# Designing an antibody Fv against the MSP domain of vesicle-associated protein 2-1

The target was the MSP domain of Arabidopsis thaliana vesicle-associated protein 2-1: LISIQPDELKFLFELEKQSYCDLKVANKTENYVAFKVKTTSPKKYFVRPNTGVIQPWDSCIIRVTLQAQREYPPDMQCKDKFLLQSTIVPPHTDVDELPQDTFTKDSGKTLTECKLKVSYI

The starting Fv, numbered sequentially along each chain, was: VH: QITLKESGPTLVKPTQTLTLTCTFSGFSLSTSGMEASWIRQPPGKALEWLASINGDDGKSYNPSLKSRLTVTKDTSKNQVVLTMTNMDPVDTATYYCARLSGYGFRYWGQGTLVTVSS VL: DIQMTQSPSSLSTSVGDRVTITCRASQDIPNGVAWYQQKPGKAPKLLIYDARRLQSGVASRFSGSGSGTDFTFTISSLQPEDVATYFCQQVGTLTFTFGQGTKLEIK

Structure prediction before any mutation:
């Protein structure tokens, strides 16, 4: 449904400073596609937008911001993961009116998932 | 129908802490994709964003005001709360809560004028 | 922080005229800006988001364009009810920054 570039989030890590990665998310279908971004560490990151609807053959940018950290991670290793979920929605669906079960696996709709690795540089 | 309403004091004294509550109707704060913000406007001046909170409890703050601001949410009461410490007369403004829809604030409260005066 | 420089600060023109307002960001913005209309005593109303997308229920005479750092808001044919202050806003970063506004009046 969706192509994502880049396919890995590489953050410049500096103590007490924010860093960000921009993801280009493109809808490769003739359908309206909804997406949601999840992370294993929601307090460390701010994702905007974290939910949206992409028109057919269109794209958007998701900015993932690593909030300022006070300590280096052990061995500069990042174990955080991101999941981008996507699914087809009816034409002209408003992101504010997405049903609560839009991103559930038992909704009877195909849910596509893309896992992204995170690294510090 | 989504509506937002600000509540809290309209008059505070310098140095006091302001607490404002935004109550959502017609929409749950636990709904996917929600992001709520506090934005103020001094009389006759431009809008100034203060703080945001999203459905995953992610928070961001205006850097020039960060030390004075706290934003929280109570999903059981469908409320977002702003606390701003050490109020000063220059903080006199209309305070709005607003909800981000994709890449724009589609829903706004009516605003509440907060006057900071001795 | 990303600064938003909006011009002109005020504009007076005639009903039926084309109105153009510009907004420049101090650095590239990934998705673009939002544009708002604000009438006295009222909260802002979203007109355009993501630089060019018309918000539901907004008249088609309003449009937006631009990318990167340079953005333009246009009213194709000014109507009497369009008297208001217009703001741009960057939305694509961790913080939100508003332009100082353009006060639009009719001669």
């Amino acid at each position: 449904l969706i192509s994502i570039q880049p396919d890995e989030l590489k953050f410049l890590f500096e103590l007490e400073k924010q860093s960000y990665c921009d993801l280009k998310v493109a809808n490769k279908t003739e359908n309206y596609v909804a997406f949601k971004v999840k992370t294993t560490s929601p307090k460390k990151y701010f994702v905007r937008p974290n939910t949206g609807v992409i028109q057919p053959w269109d794209s958007c940018i998701i900015r993932v911001t690593l909030q300022a950290q006070r300590e280096y991670p052990p061995d500069m290793q990042c174990k955080d993961k991101f999941l981008l979920q996507s699914t087809i929605v009816p034409p002209h669906t408003d992101v504010d009116e997405l049903p609560q079960d839009t991103f559930t696996k038992d909704s009877g709709k195909t849910l596509t998932e893309c896992k992204l690795k995170v690294s510090y540089i | 129908q989504i509506t937002l309403k600000e509540s809290g004091p309209t008059l505070v004294k310098p140095t006091q802490t302001l607490t404002l509550t935004c109550t959502f109707s017609g929409f749950s704060l636990s709904t996917s994709g929600m992001e709520a913000s506090w934005i103020r406007q001094p009389p006759g001046k431009a809008l100034e964003w203060l703080a945001s909170i999203n459905g995953d409890d992610g928070k961001s703050y205006n850097p020039s005001l960060k030390s004075r601001l706290t934003v929280t949410k109570d999903t059981s009461k469908n409320q977002v709360v702003l606390t701003m410490t050490n109020m000063d007369p220059v903080d006199t403004a209309t305070y709005y809560c607003a909800r981000l829809s994709g890449y724009g604030f589609r829903y706004w409260g009516q605003g509440t004028l907060v006057t900071v005066s001795s | 922080d990303i600064q938003m420089t909006q011009s002109p600060s005020s504009l007076s023109t005639s009903v039926g005229d084309r109105v153009t307002i510009t907004c420049r960001a101090s650095q590239d913005i990934p998705n673009g800006v939002a544009w708002y209309q604000q009438k006295p005593g009222k909260a802002p109303k979203l007109l355009i988001y993501d630089a060019r997308r018309l918000q539901s229920g907004v008249a088609s005479r309003f449009s937006g364009s631009g990318s990167g750092t340079d953005f333009t808001f246009t009213i194709s044919s000014l109507q009497p009810e369009d008297v208001a202050t217009y703001f741009c806003q960057q939305v694509g970063t961790l913080t939100f920054t508003f332009g100082q506004g353009t006060k639009l009046e009719i001669k």

All structures and binding effects here were computed, not measured.

## Around target R48 and I61

The first candidate carried heavy-chain E35->D/L100->N, and here was the deal: it was predicted to bind about as well as the starting design, which remained the template. The shorter aspartate kept the salt bridge to target R48 but no longer reached target F46, and the asparagine gave up leucine's packing against R48. New contacts elsewhere, including heavy-chain M34 against target V95, may have compensated.

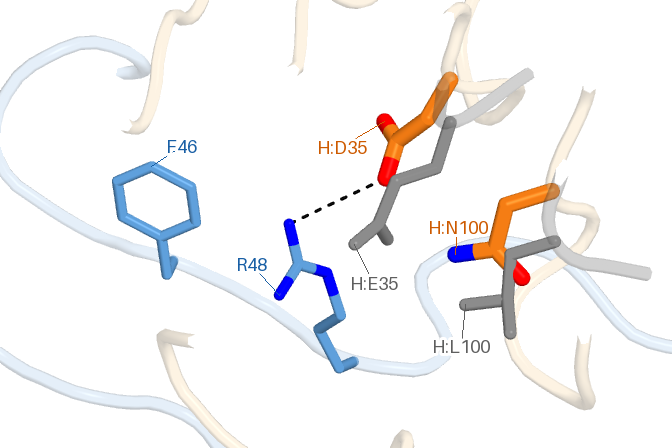
Heavy-chain E35->D/L100->N near target F46 and R48, with old side chains in gray, new ones in orange and target residues in blue. Throughout, dashed lines are the polar contacts of just the one model drawn; only those that persist from model to model count as bonds in the text.

After heavy-chain R106->K and light-chain P30->F/T95->P, predicted binding was essentially unchanged. Lysine preserved the salt bridges to target D94 and D96. Phenylalanine added target R48 to the existing contacts with I61 and R63, while the new proline made no stable contact. The pose also shifted, and heavy-chain E35 and L100 lost their hold on target R48. The changes were not kept.

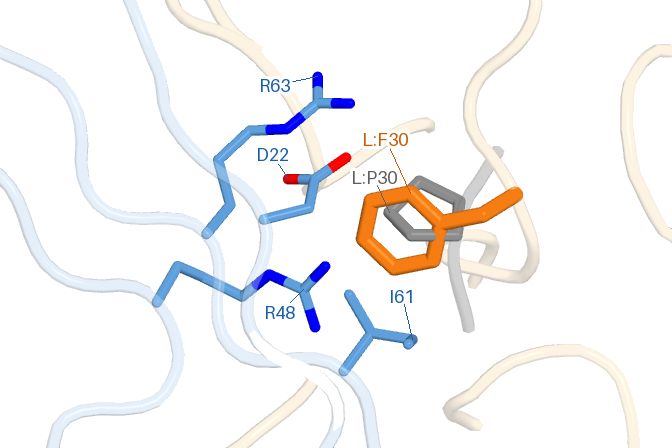
Light-chain P30->F with target D22, R48, I61 and R63.

Applied to the template, light-chain N31->V was roughly neutral in the model and was set aside. Valine still lay against target I61 but could not reproduce asparagine's hydrogen bond to its backbone, which suggested that this bond was dispensable.

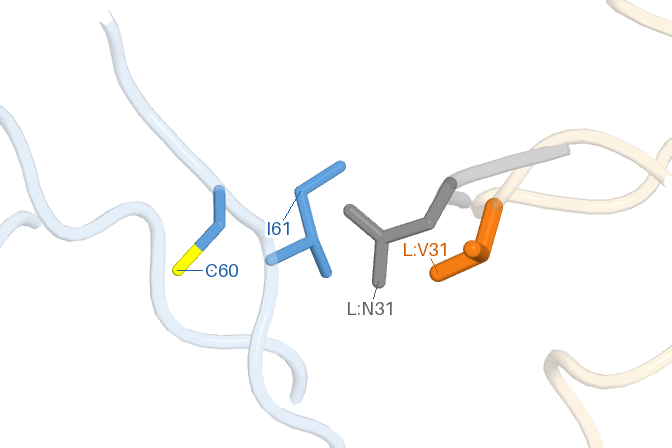
Light-chain N31->V beside target C60 and I61.

## CDR-H3 and target P49 to V53

Under heavy-chain G102->Q, predicted affinity moved upward, and this candidate became the template. Glycine had only grazed target P49 and V95. Glutamine settled against target P49 and G52 and hydrogen-bonded to the backbone of V53, while neighboring heavy-chain Y103 traded target P49 for C60. The gain probably came from filling unused space with a side chain whose amide could pair with an exposed backbone group.

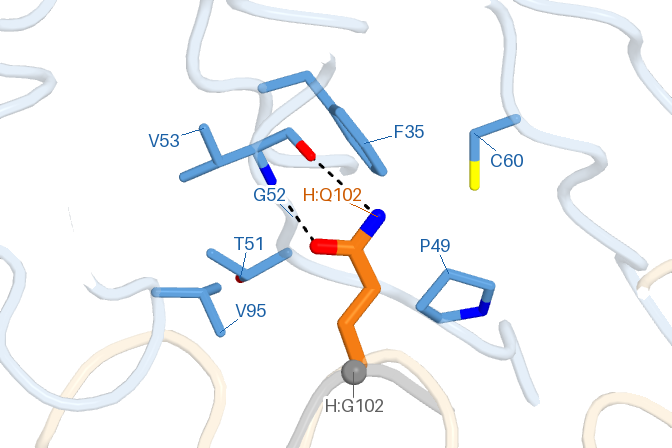
Heavy-chain G102->Q among target residues including P49, G52, V53 and V95.

## CDR-L1 and the target strand from D58 to R63

Light-chain P30->Y weakened predicted binding and was dropped. Proline had rested on both target I61 and R63, whereas tyrosine kept only I61. Farther away, heavy-chain S101 lost its hydrogen bond to target D96 and heavy-chain Q102 left target P49. The contacts gained elsewhere apparently did not cover these losses.

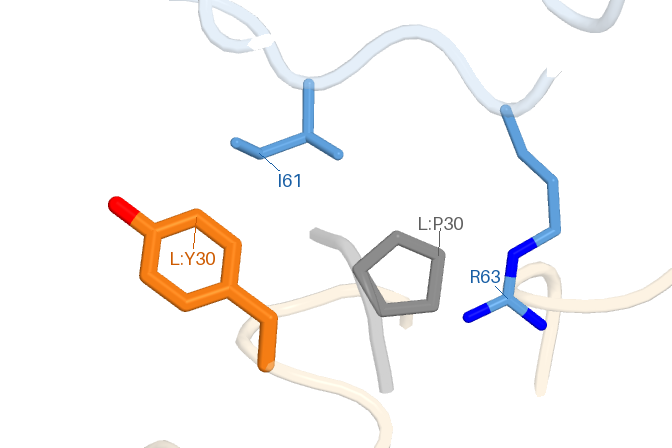
Light-chain P30->Y with target I61 and R63.

Next came heavy-chain S60->A with light-chain P30->Y/N31->R, a variant predicted to bind slightly better, which made it the new template. Alanine sat against target F46 as serine had, and tyrosine again touched target I61. Arginine exchanged asparagine's I61 contacts for a salt bridge to target D58 and a hydrogen bond to the backbone of S59. Heavy-chain D57 also gained a salt bridge to target K43, although light-chain D50 came close to the like-charged target D58. Since tyrosine alone had hurt, the arginine was a plausible source of the gain, but it was never tested separately.

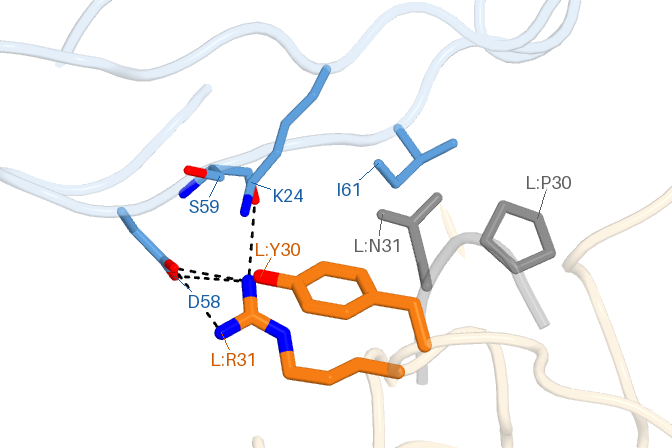
Light-chain P30->Y/N31->R near target D58, S59 and I61, with the old binder laid onto the new pose.

## The heavy-chain loops and the target's charged patches

Modelled binding after heavy-chain S32->I/G58->S stayed about level, so the template stood. Isoleucine replaced hydrogen bonds to target K36 and N50 with packing on T51, Q100 and F103, and the new serine met target P42. It looked like an even trade of polar contacts for packing.

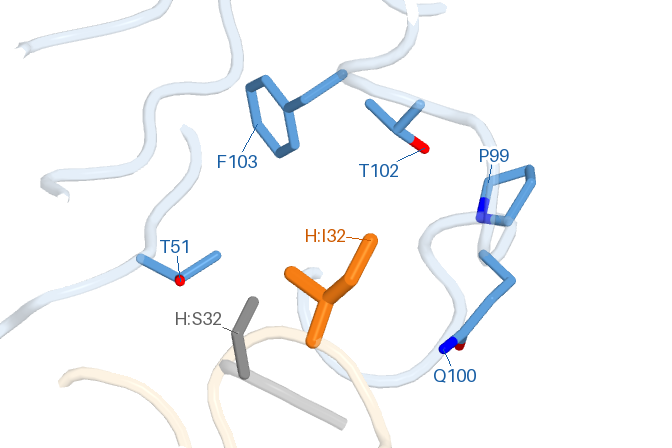
Heavy-chain S32->I near target T51, Q100 and F103, with the old binder overlaid on the new pose.

On the same template, heavy-chain S52->E/R106->N strongly disfavored binding in the prediction and was rejected. Where serine had barely reached target R48, glutamate formed a salt bridge and also leaned on target F46. However, heavy-chain E35 lost those same two contacts, so the new acid seemed merely to displace an existing one. Asparagine reduced the salt bridges with target D94 and D96 to a hydrogen bond with D96. Either change could have contributed.

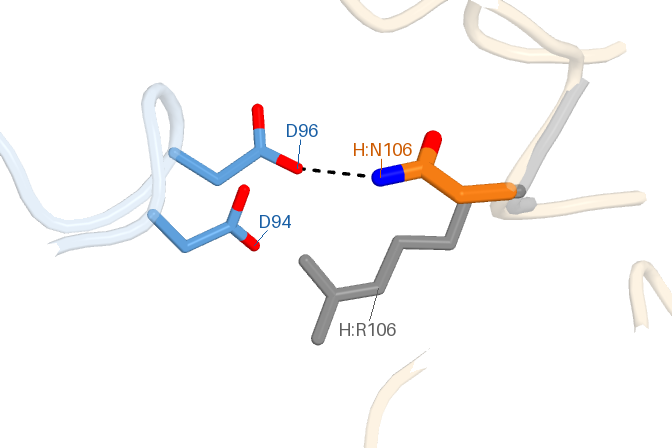
Heavy-chain R106->N opposite target D94 and D96.

Under heavy-chain G58->I/K59->T, computed affinity hardly moved, and neither change was retained. Isoleucine packed against target K43, F46 and Q67, far more contact than glycine had offered. Against that, the backbone hydrogen bond from heavy-chain position 59 to target Q67 disappeared, and heavy-chain A60 came off target F46.

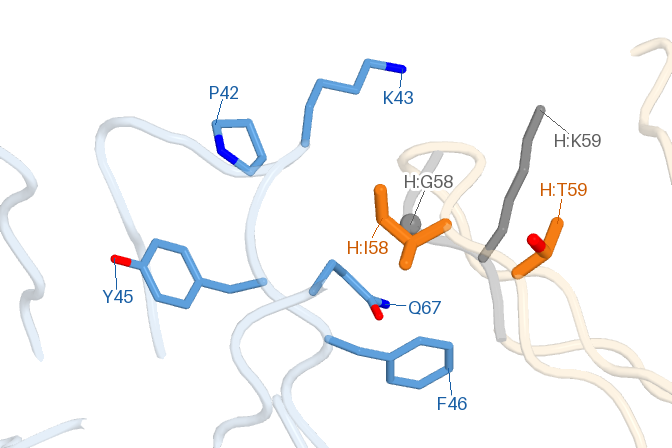
Heavy-chain G58->I/K59->T with target P42, K43, Y45, F46 and Q67.

Heavy-chain G33->A left predicted binding about the same and was not adopted. Glycine had skimmed target N50 and T51, and the added methyl group rested on T51. Meanwhile, the salt bridge between heavy-chain D57 and target K43 was lost.

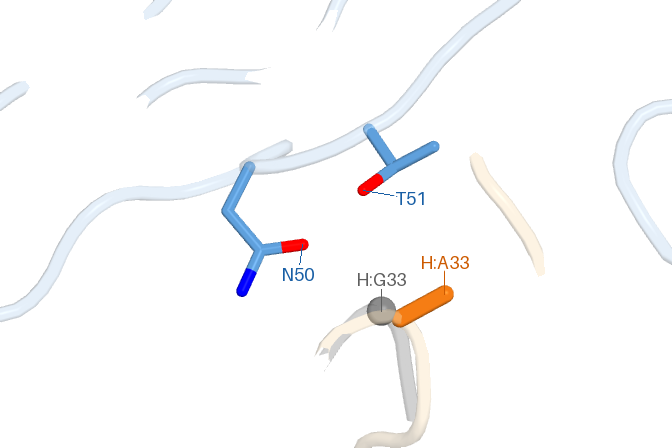
Heavy-chain G33->A beside target N50 and T51.

As for heavy-chain R106->H with light-chain R31->E, this variant was predicted to bind far worse and was discarded. Histidine, shorter and mostly uncharged, lost the salt bridges to target D94 and D96. Glutamate lost the arginine's bonds to target D58 and S59 and found no lasting partner. Removing positive charge opposite two acidic sites at once, and reversing it at one, was the likely cause.

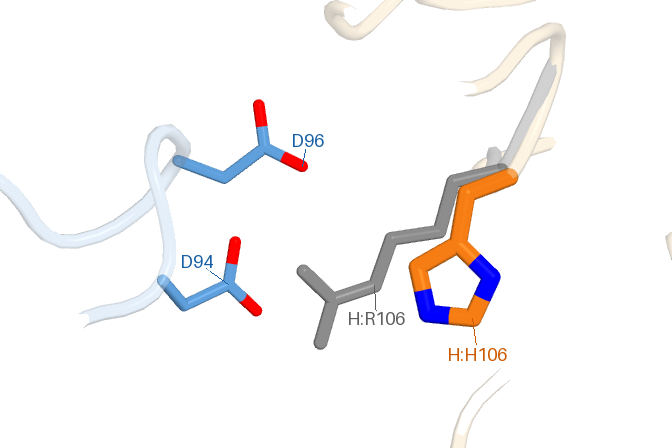
Heavy-chain R106->H opposite target D94 and D96.

## The loops around target K36 to T51

Predicted binding after heavy-chain D57->E and light-chain T93->L was slightly reduced, leaving the template in place. Glutamate kept the charge but lost the salt bridge to target K43, perhaps because its extra length misplaced the carboxylate. Leucine preserved the backbone hydrogen bond to target R48 but lacked threonine's packing on target R63.

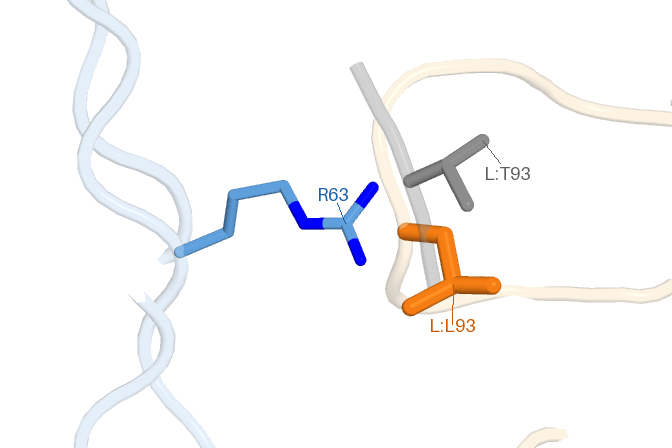
Light-chain T93->L near target R63.

Applied together, heavy-chain G58->R and light-chain F96->W disfavored modelled binding and were dropped. Unlike glycine, arginine packed on target K43, Y45 and F46 and hydrogen-bonded to the K43 backbone. It also put a positive charge beside that lysine, and heavy-chain D57 lost its salt bridge there. Tryptophan lay against target R48 as phenylalanine had. Repulsion was a reasonable suspect, given that isoleucine had been tolerated at heavy-chain position 58, but the larger ring could not be cleared of blame.

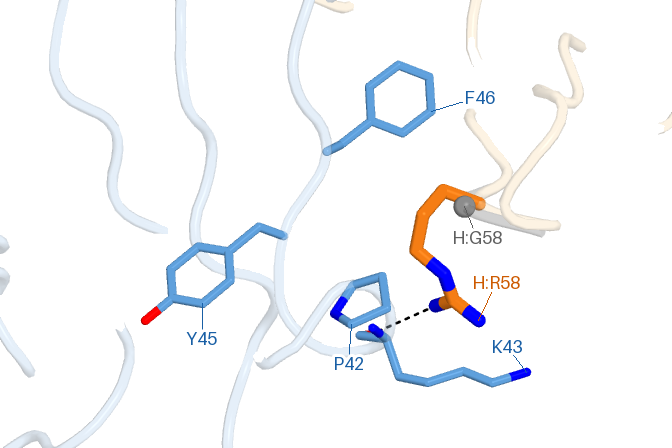
Heavy-chain G58->R with target P42, K43, Y45 and F46.

Under heavy-chain G33->A/L100->I and light-chain G32->V, expected affinity moved downward, so the template stayed. Alanine again met target T51, isoleucine lost leucine's contact with target R48, and valine, like the glycine before it, found no consistent partner. The alanine had been neutral alone, and the R48 contact had been lost before without penalty, so these contacts did not clearly explain the decline.

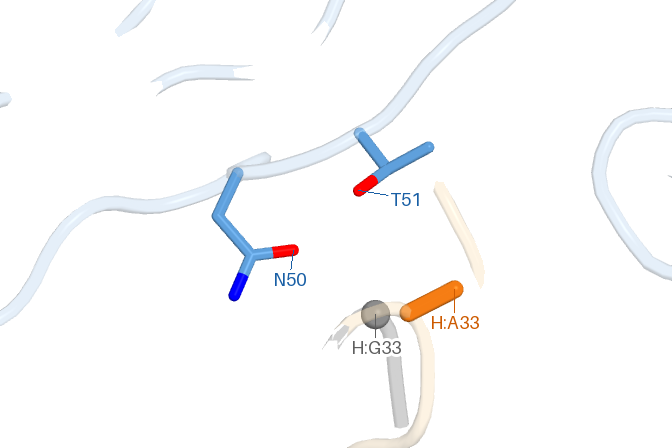
Heavy-chain G33->A with target N50 and T51.

Heavy-chain D56->I made little difference to predicted binding and was not kept. Both side chains packed against target P42, suggesting that this contact did not need a charge.

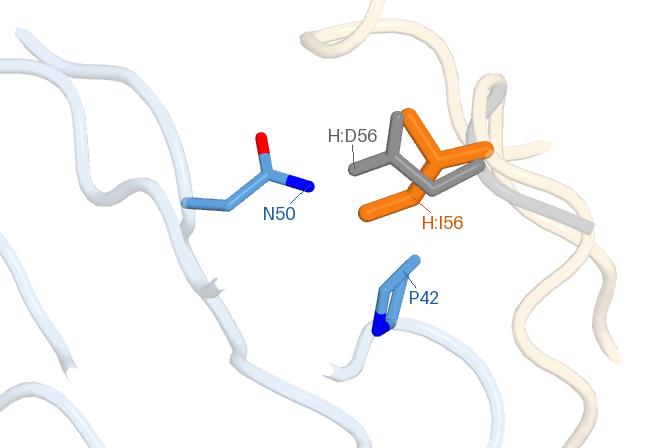
Heavy-chain D56->I near target P42 and N50.

Here was the deal with heavy-chain S32->P: it bound about the same in the model and was passed over. Proline packed on target K36 instead of hydrogen-bonding to it, and neighboring heavy-chain G33 took over the backbone hydrogen bond to target N50.

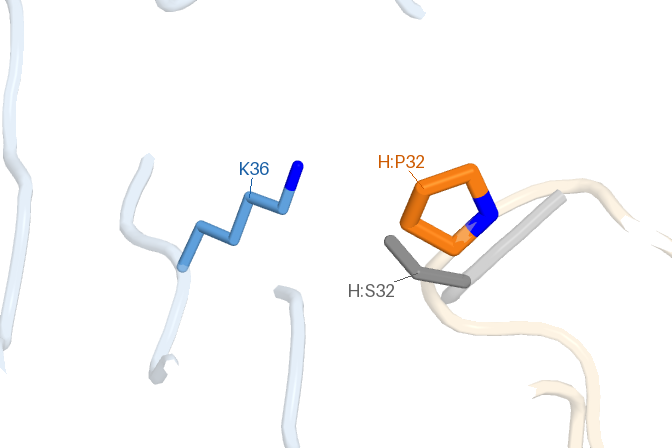
Heavy-chain S32->P beside target K36.

## CDR-H3 and the light-chain loops

After heavy-chain R106->Y and light-chain F96->A, computed binding was roughly unchanged, and the template remained. Tyrosine lost the salt bridges to target D94 and D96, and alanine only brushed target R48. New hydrogen bonds, from light-chain Q27 to target R63 and from the light-chain T95 backbone to target R48, may have compensated. This cautioned against blaming the earlier large drops on heavy-chain position 106 alone.

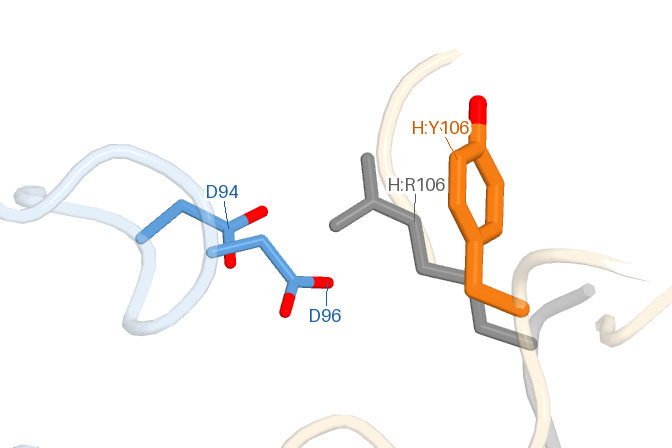
Heavy-chain R106->Y opposite target D94 and D96.

Applied to the template, light-chain G32->I/G92->L favored predicted binding, and both changes were kept. Where the glycines had offered little or no contact, isoleucine packed on target I61 and leucine on target R63, whose long aliphatic stem can suit a hydrophobic neighbor. Light-chain Y30 also gained packing and a hydrogen bond with target D22. Filling these gaps probably outweighed the packing lost by light-chain T93 and L94, though neither change was tested alone.

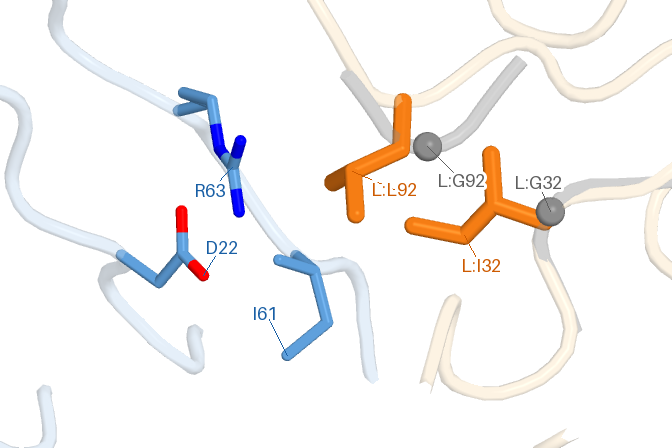
Light-chain G32->I/G92->L with target D22, I61 and R63.

## The interface as a whole

That last candidate was the best overall and was predicted to bind far better than the start. It carried heavy-chain S60->A/G102->Q and light-chain P30->Y/N31->R/G32->I/G92->L: VH: QITLKESGPTLVKPTQTLTLTCTFSGFSLSTSGMEASWIRQPPGKALEWLASINGDDGKAYNPSLKSRLTVTKDTSKNQVVLTMTNMDPVDTATYYCARLSQYGFRYWGQGTLVTVSS VL: DIQMTQSPSSLSTSVGDRVTITCRASQDIYRIVAWYQQKPGKAPKLLIYDARRLQSGVASRFSGSGSGTDFTFTISSLQPEDVATYFCQQVLTLTFTFGQGTKLEIK

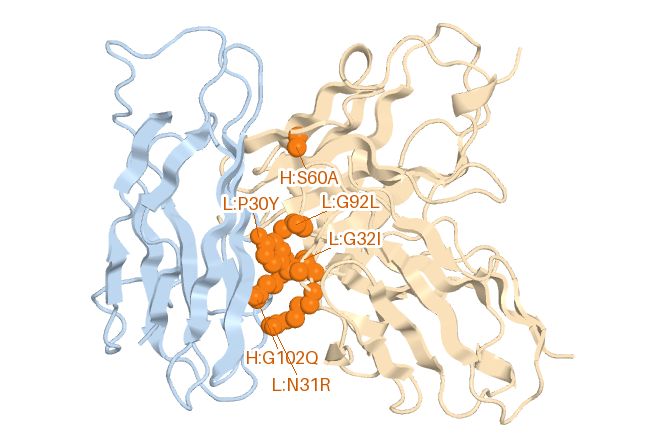
The final complex, with the target in pale blue, the binder in pale orange and side chains that differ from the start as orange spheres.

The modelled interface centered on target F46 and R48, held by the acidic heavy-chain E35, by hydrophobic heavy-chain L100 and light-chain L94 and F96, and by the CDR-L3 backbone. Complementary charges surrounded it. Light-chain R31, R52 and R53 faced target D58, heavy-chain R99 and R106 faced the acidic target loop at D94 to D96, and heavy-chain D57 faced target K43.

On that base, the predictions most clearly favored replacing certain glycines with side chains suited to the surface opposite: glutamine at heavy-chain 102 to reach the target V53 backbone, and a branched hydrophobic pair at light-chain 32 and 92 to cover target I61 and R63. Extra contact did not always help, as heavy-chain positions 32, 33, 56 and 58 accepted uncharged replacements without a gain.

The warnings came mostly from combined changes and were therefore less certain. The predictions argued against an acid at light-chain 31, a second acid competing with heavy-chain E35 for target R48, and a positive charge beside target K43. Tyrosine at light-chain 30 was unfavorable on its own and was carried forward only alongside other changes. A basic residue at heavy-chain 106 remained the cautious choice, though not a strict requirement.